# A helical minibinder against a halobacterial PD(D/E)XK endonuclease domain protein

The target was a PD(D/E)XK endonuclease domain-containing protein from Halobacteria, possibly represented here by a single domain.

Target sequence: MKVGLSVSVPFGDSDRYDLLVDDYETLYRVQCKTGSWVNGSIRFNLYSSTVEESGRVDTDYTPDEIDAYAVYSPKTEHVYWVPIGDTGNGEMRLRVEDPHPKAPKSRINWAEEYRLTEQII

Starting binder, 83 residues: QNAAITYIELMIRLALYKKEAKKRSPGEEPYFGGGKSLKEYLAELKKAIKEFSKRLSKSPNPEENKKRIKRLEERLNEAAKLQ

Predicted complex (target, then binder):
């Protein structure tokens, strides 16, 4: 077992991750999000927003900047670990409640498959 | 410090603890040379959760904070049973 199951905050002012997570094998740059509740799903943005002279600017996170999102849902009270490679554009939704019976299930990102457990990091 | 980030941090640390605690074989030494034992790590988690709970009592979102504290305590109790 590696020593120092550690979670650190970044020291640099330009780093776009909130935590460094060491699981004894890999060091992960993790962006923390609070997901909103939308129609039985957890929704979170794949970008940050800043205010500049030109107005609000949304800046996507990239694999060069982070390895995963850790998404907290106040509704489910769980945390979800989402590798950046599993994300698309703009936002992601994690399905918690069953969809309409006719909805195609092959296009569903189930929240349970991302729920932070001792088996998923 | 953002309370949501701290909550996420503590939940990750609990998950990592449980992952390592479940790897133990019967009779396996719980200490590793020069390193922090799982018992020491769990004690630090207990302390961190207690300190976080104290800070949350001063937060403007009391209902959400009650949920966070309750969930953290449940996860801590589950982790402690693995010792």
């Amino acid at each position: 077992m590696k020593v120092g199951l550690s979670v650190s905050v970044p020291f640099g002012d330009s780093d776009r991750y909130d935590l460094l997570v060491d699981d004894y094998e890999t060091l992960y740059r993790v962006q923390c999000k609070t997901g909103s509740w939308v129609n039985g799903s957890i929704r979170f943005n794949l970008y940050s927003s800043t205010v500049e002279e030109s107005g609000r600017v949304d800046t996507d996170y990239t694999p060069d900047e982070i390895d995963a999102y850790a998404v907290y849902s106040p509704k489910t009270e769980h945390v979800y670990w989402v590798p950046i490679g599993d994300t698309g554009n703009g936002e992601m939704r994690l399905r918690v409640e069953d969809p309409h019976p006719k909805a195609p299930k092959s296009r569903i990102n189930w929240a349970e498959e991302y729920r932070l457990t001792e088996q998923i990091i | 410090q953002n309370a949501a980030i701290t909550y996420i941090e503590l939940m990750i640390r609990l998950a990592l603890y449980k992952k390592e605690a479940k790897k133990r074989s019967p009779g396996e030494e719980p200490y590793f040379g020069g390193g922090k034992s799982l018992k020491e790590y769990l004690a630090e988690l207990k302390k961190a959760i207690k300190e976080f709970s104290k800070r949350l009592s001063k937060s403007p979102n009391p209902e959400e904070n009650k949920k966070r504290i309750k969930r953290l305590e449940e996860r801590l109790n589950e982790a402690a049973k693995l010792q």

The site combined nonpolar strand residues of the target, including Val7, Leu19, Val21, Tyr72 and Val79, with acidic ones such as Asp18, Glu77 and Glu118. The binder met it with helices 1 and 3. However plausible, the structures and binding effects described here were computed, not measured.

Each design added mutations to the working design, the best binder up to that point, and was compared with it.

## p.Arg13Ile

Arg13, in the binder's helix 1, lay against target Val7. Replacing it with isoleucine was predicted to be strongly deleterious, and the starting binder was retained. Ile13 still touched Val7, while binder Lys18 lost its salt bridge to target Glu118. These small changes did not explain so large a penalty.

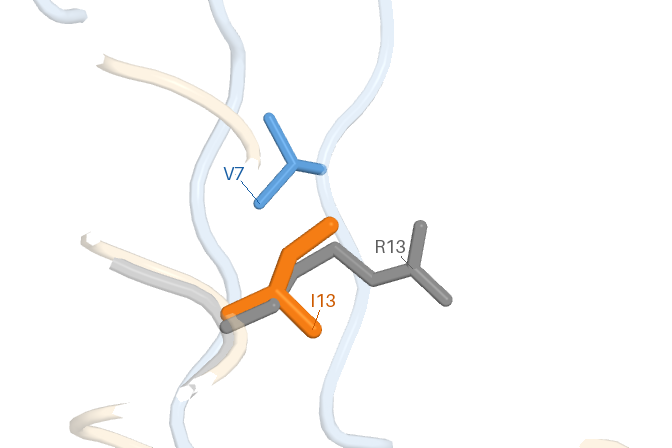
Binder p.Arg13Ile beside target Val7, with the old side chain gray, the new one orange and target residues blue. The close-ups each come from a single predicted structure, whose polar contacts are dashed; a bond that most other predictions lack is treated as absent in the text.

## p.Ile5Val, p.Tyr7Phe and p.Lys36Glu

In helix 1, binder Ile5 touched target Asp18, Leu19 and Cys32. Binder Tyr7 rested on target Tyr72 and Val79 and hydrogen-bonded to the Glu77 backbone, while the binder's loop residue Lys36 had no lasting contact.

The three mutations together were predicted to be neutral and were not kept. Val5 and Phe7 preserved the packing, and Glu36 remained free. The hydroxyl's hydrogen bond disappeared, but binder Arg71 formed one to the same target backbone, perhaps compensating.

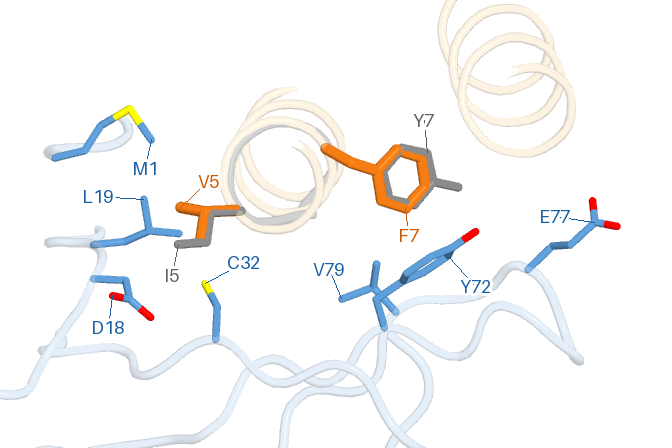
Binder p.Ile5Val and p.Tyr7Phe with target Asp18, Leu19, Cys32, Tyr72, Glu77 and Val79.

## p.Tyr7His, p.Lys19Tyr and p.Glu20Pro

These mutations all fell in helix 1, where Tyr7 engaged target Tyr72, Glu77 and Val79, Lys19 touched target Glu118, and Glu20 met target Leu5 and Tyr24.

Computed binding went down sharply, and the design was discarded. No reliable placement on the target emerged. Proline lacks the amide hydrogen needed within a helix and was a plausible cause, although the other two mutations could have contributed.

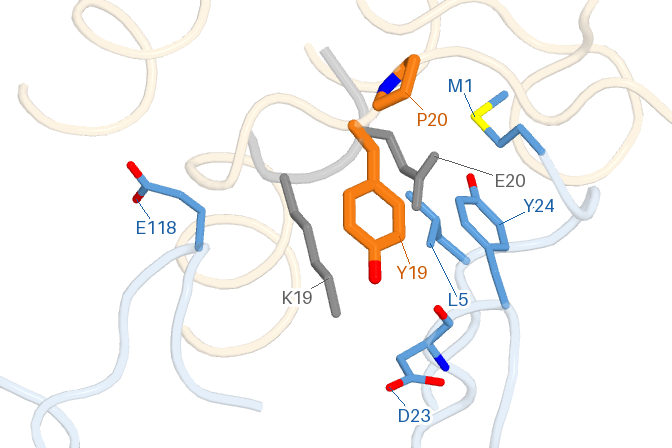
Binder p.Lys19Tyr and p.Glu20Pro in superimposed models, with target Leu5, Asp23, Tyr24 and Glu118.

## p.Arg68Met

Arg68, in the binder's helix 3, leaned on target Tyr72. Methionine here was predicted to stabilize the complex, and this became the working design. Met68 kept the same partner. A nonpolar side chain probably suited the aromatic ring because it could cover it without the cost of partly burying a charge.

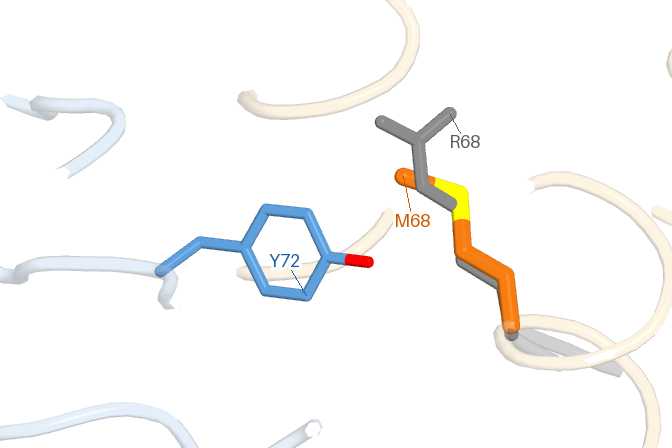
Binder p.Arg68Met next to target Tyr72.

## p.Ile5Phe, p.Lys18Glu and p.Met68Leu

Binder Ile5 now contacted target Asp18 and Cys32, Lys18 touched target Glu118, and Met68 covered target Tyr72. The predicted effect of changing all three was negligible, so the working design stood.

Phe5 reached additionally to target Val9 and Leu19, and Leu68 stayed on Tyr72, consistent with a nonpolar preference there. Glu18 placed a negative charge near Glu118. Extra packing may have offset that repulsion, or each change may have mattered little.

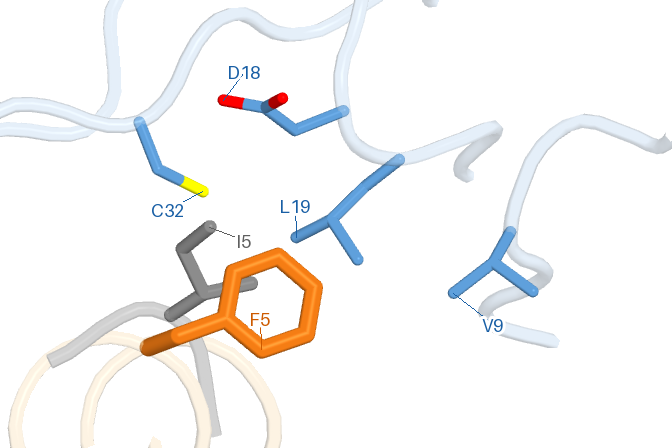
Binder p.Ile5Phe among target Val9, Asp18, Leu19 and Cys32.

## p.Ser37Thr

Ser37 sat in a binder loop with no persistent target contact. Threonine was predicted to be neutral and was not adopted. It likewise stayed off the target, so its extra methyl group presumably had little to offer. Elsewhere, binder Glu9 lost contact with target Val7 without evident cost.

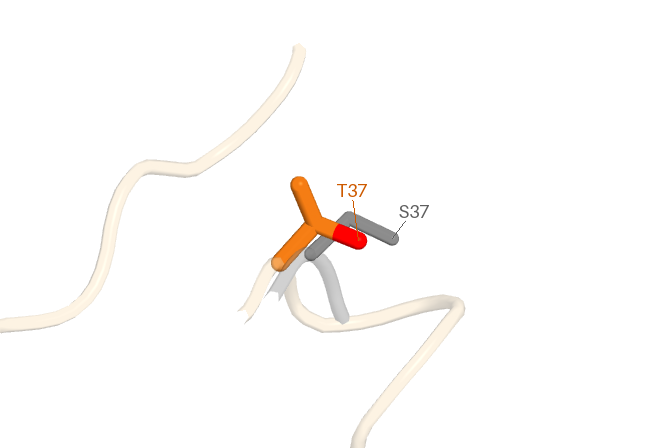
Binder p.Ser37Thr, with no target residue near enough to be drawn.

## p.Lys23Arg, p.Glu29Pro and p.Gly33Ala

Binder Lys23 lay in helix 1, and Glu29 and Gly33 in the following loop. None made a regular contact with the target. The combination was predicted to be beneficial, and all three mutations entered the working design.

Arg23 and Pro29 stayed clear of the target, but Ala33 settled against target Val3 and Gly4. Both Ala33 and binder Tyr31 formed backbone-to-backbone hydrogen bonds with target Leu5. Tyr31 also packed against Leu5, and binder Leu16 reached target Ser6. Introducing proline and removing glycine both restrict a backbone, which may have prepared the loop for this pairing. The credit could not be assigned to one mutation.

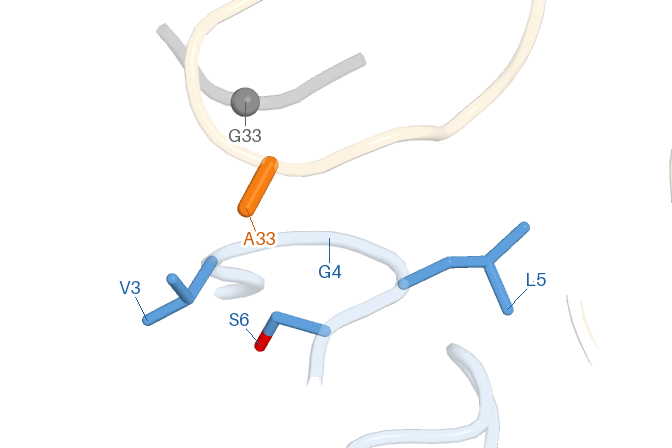
Binder p.Gly33Ala alongside target Val3, Gly4, Leu5 and Ser6.

## p.Ile8Val

Ile8, in helix 1, nestled among target Cys32, Ala70, Tyr72 and Val79. With valine, computed binding went down, and isoleucine was retained.

Val8 reached only Cys32 and Val79. Farther away, binder Tyr31 lost its hydrogen bond and packing with target Leu5, and binder Leu16 left target Ser6. Being one carbon shorter, valine probably underfilled the nonpolar hollow and may have altered how the binder sat.

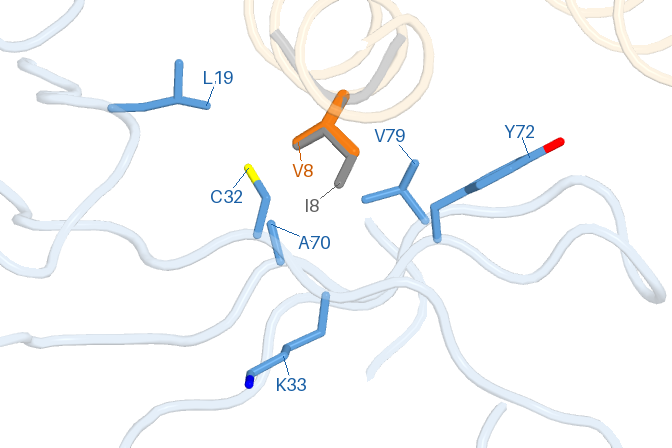
Binder p.Ile8Val amid target Cys32, Ala70, Tyr72 and Val79.

## p.Glu64Gln

Glu64, in helix 3, rested against target Pro74. Exchanging its acid for an amide was predicted to be neutral, leaving the working design unchanged. Gln64 hydrogen-bonded to target Tyr72 instead, suggesting that neither the charge nor the choice of partner mattered much.

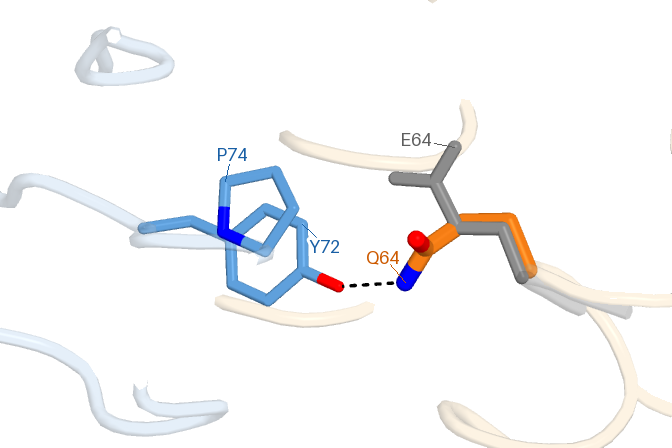
Binder p.Glu64Gln near target Tyr72 and Pro74.

## p.Leu16Thr

Leu16, in helix 1, contacted target Ser6, Asp23 and Ile121. Threonine was predicted to destabilize the complex severely and was rejected. The binder docked differently, with Thr16 against target Cys32 and Lys33. Smaller, more polar and less favorable in a helix, threonine probably could not anchor the original arrangement.

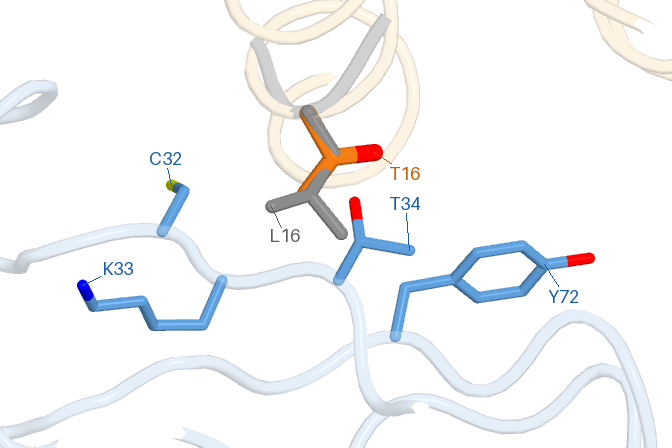
Binder p.Leu16Thr in superimposed models, with target Cys32, Lys33, Thr34 and Tyr72.

## p.Tyr31Leu

In the binder loop, Tyr31 touched target Leu5 and Tyr24 and hydrogen-bonded to Leu5 through the backbone. Leucine left computed binding essentially unchanged and was not carried forward. It preserved all these contacts, as might be expected when the hydrogen bond belongs to the main chain. The aromatic ring appeared dispensable.

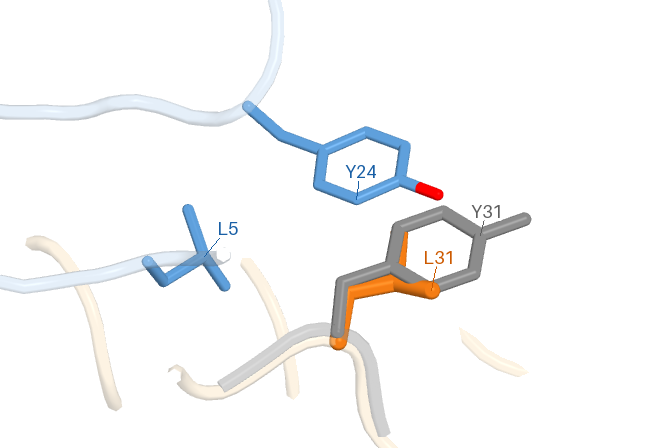
Binder p.Tyr31Leu with target Leu5 and Tyr24.

## p.Ile5Arg, p.Tyr31His and p.Phe32Leu

Binder Ile5 adjoined target Asp18 and Cys32. In the binder loop, Tyr31 engaged target Leu5 and Tyr24, and Phe32 lay against Leu5. This set was predicted to be neutral, and the working design remained.

Arg5 added a salt bridge to Asp18, His31 added a hydrogen bond to Tyr24, and all three positions kept their earlier contacts. The new polar bonds may have done little more than replace interactions with water.

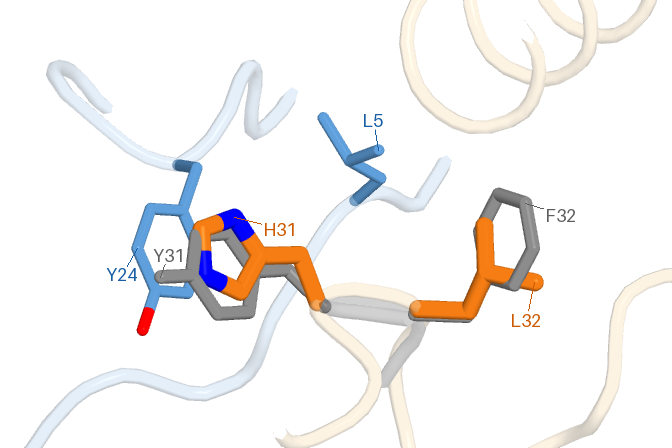
Binder p.Tyr31His and p.Phe32Leu against target Leu5 and Tyr24.

## p.Ile12Gly, p.Lys19Val and p.Phe32Tyr

In helix 1, Ile12 packed against target Val7 and Val21, while Lys19 formed a salt bridge with target Asp23 and touched Glu118. The binder's Phe32 contacted target Leu5.

The predicted effect was strongly negative, and the mutations were dropped. The binder could not be placed with confidence. Glycine would both empty a nonpolar contact and loosen the helix, making it a likely cause, but the loss of lysine's charge and the added hydroxyl were not tested separately.

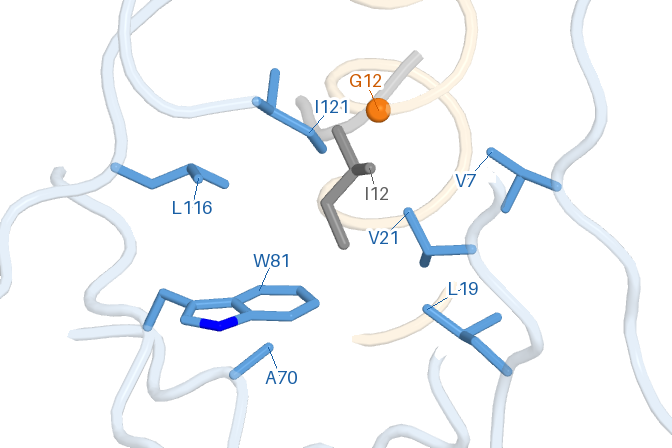
Binder p.Ile12Gly with target Val7, Leu19, Val21, Ala70, Trp81, Leu116 and Ile121.

## p.Glu64Asp

This mutation shortened binder Glu64, which touched target Pro74. Computed binding held about level, and glutamate was retained. Asp64 made no sustained target contact. Together with the glutamine result, this implied that the position contributed little.

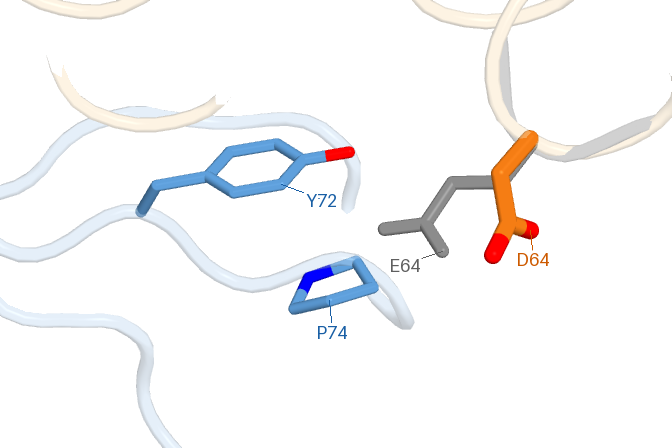
Binder p.Glu64Asp near target Tyr72 and Pro74.

## p.Ala4Gly, p.Tyr7Lys and p.Glu20Tyr

Along helix 1, Ala4 grazed target Thr34 and Tyr72, Tyr7 engaged target Tyr72, Glu77 and Val79, and Glu20 touched target Leu5. Together, the mutations were predicted to be highly deleterious, and none was kept.

The binder took another position, with Gly4 brushing target Glu118, Lys7 brushing target Leu5, and Tyr20 packing and hydrogen-bonding with target Thr34. Replacing a well-packed ring with a charged chain may have dislodged the helix, though the changes at positions 4 and 20 could also have been responsible.

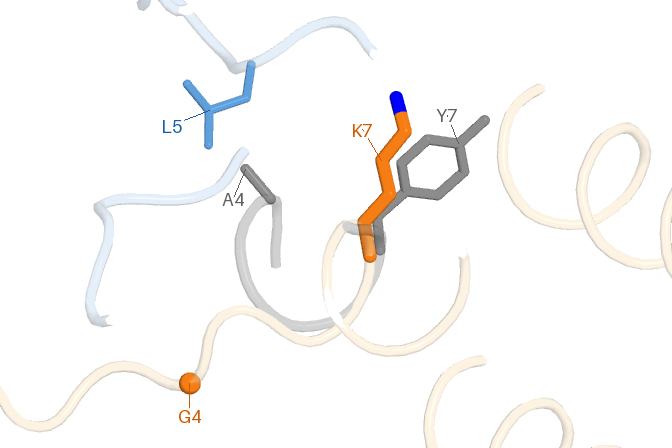
Binder p.Tyr7Lys and p.Ala4Gly in superimposed models, with target Leu5.

## p.Arg13Gln, p.Ala15Val and p.Lys22Ile

Also in helix 1, Arg13 lay against target Val7, Ala15 met target Leu116, and Lys22 formed a salt bridge with target Glu118. Computed binding fell steeply with these mutations, and the working design was kept.

In an altered binding mode, Gln13 touched target His78 and Val79 and hydrogen-bonded to the Glu77 backbone, while Val15 and Ile22 lacked stable contacts. The earlier isoleucine result made the loss of Arg13 a suspect, but crowding by valine or the missing salt bridge could have contributed.

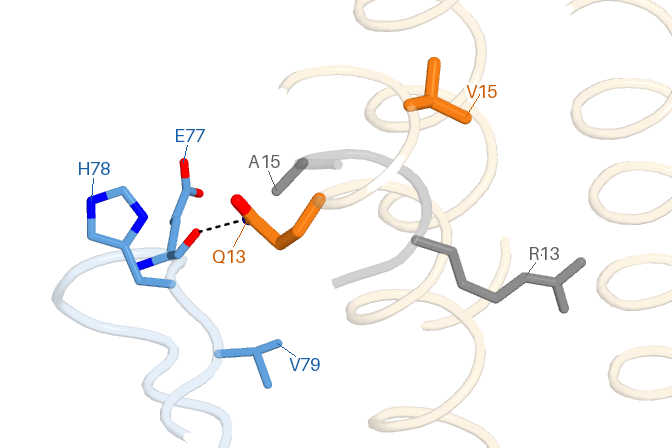
Binder p.Arg13Gln and p.Ala15Val in superimposed models, with target Glu77, His78 and Val79.

## The resulting binder

The best design carried p.Lys23Arg, p.Glu29Pro, p.Gly33Ala and p.Arg68Met. Its predicted binding was far better than that of the starting binder, and its interface was modelled with confidence.

Final sequence: QNAAITYIELMIRLALYKKEAKRRSPGEPPYFAGGKSLKEYLAELKKAIKEFSKRLSKSPNPEENKKMIKRLEERLNEAAKLQ

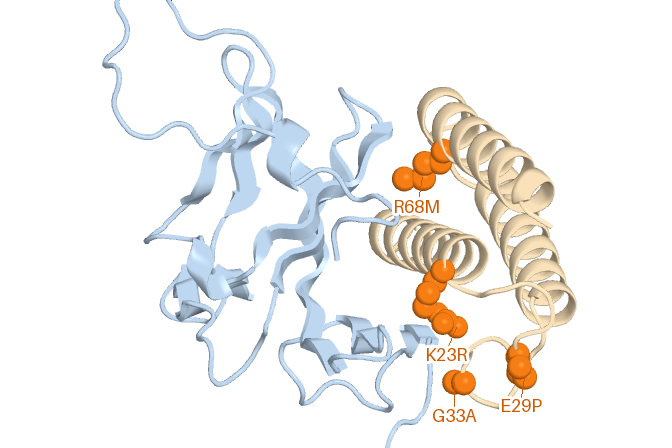
The final complex, with the target pale blue, the binder pale orange and side chains differing from the start as orange spheres.

## What the predictions favored

The predictions favored an intact helix 1 with substantial nonpolar side chains: Ile8 among target Cys32, Ala70, Tyr72 and Val79, and Leu16 beside target Ile121. Arg13 also mattered, for reasons that were unclear. Evidence from combined mutations further supported Ile12 against target Val7 and Val21, and tyrosine or phenylalanine at binder position 7.

On helix 3, methionine was preferred to arginine at position 68 against target Tyr72, and leucine appeared acceptable. The binder loop did best with its backbone paired to target Leu5 at positions 31 and 33, an arrangement that arrived with Arg23, Pro29 and Ala33 together. Binder positions 5, 31, 37 and 64 tolerated substitution, and added polar bonds at 5, 31 and 64 brought no net predicted gain.

The changes to avoid were shrinking Ile8 or Leu16, replacing Arg13 and, on less direct evidence, putting glycine or proline into helix 1.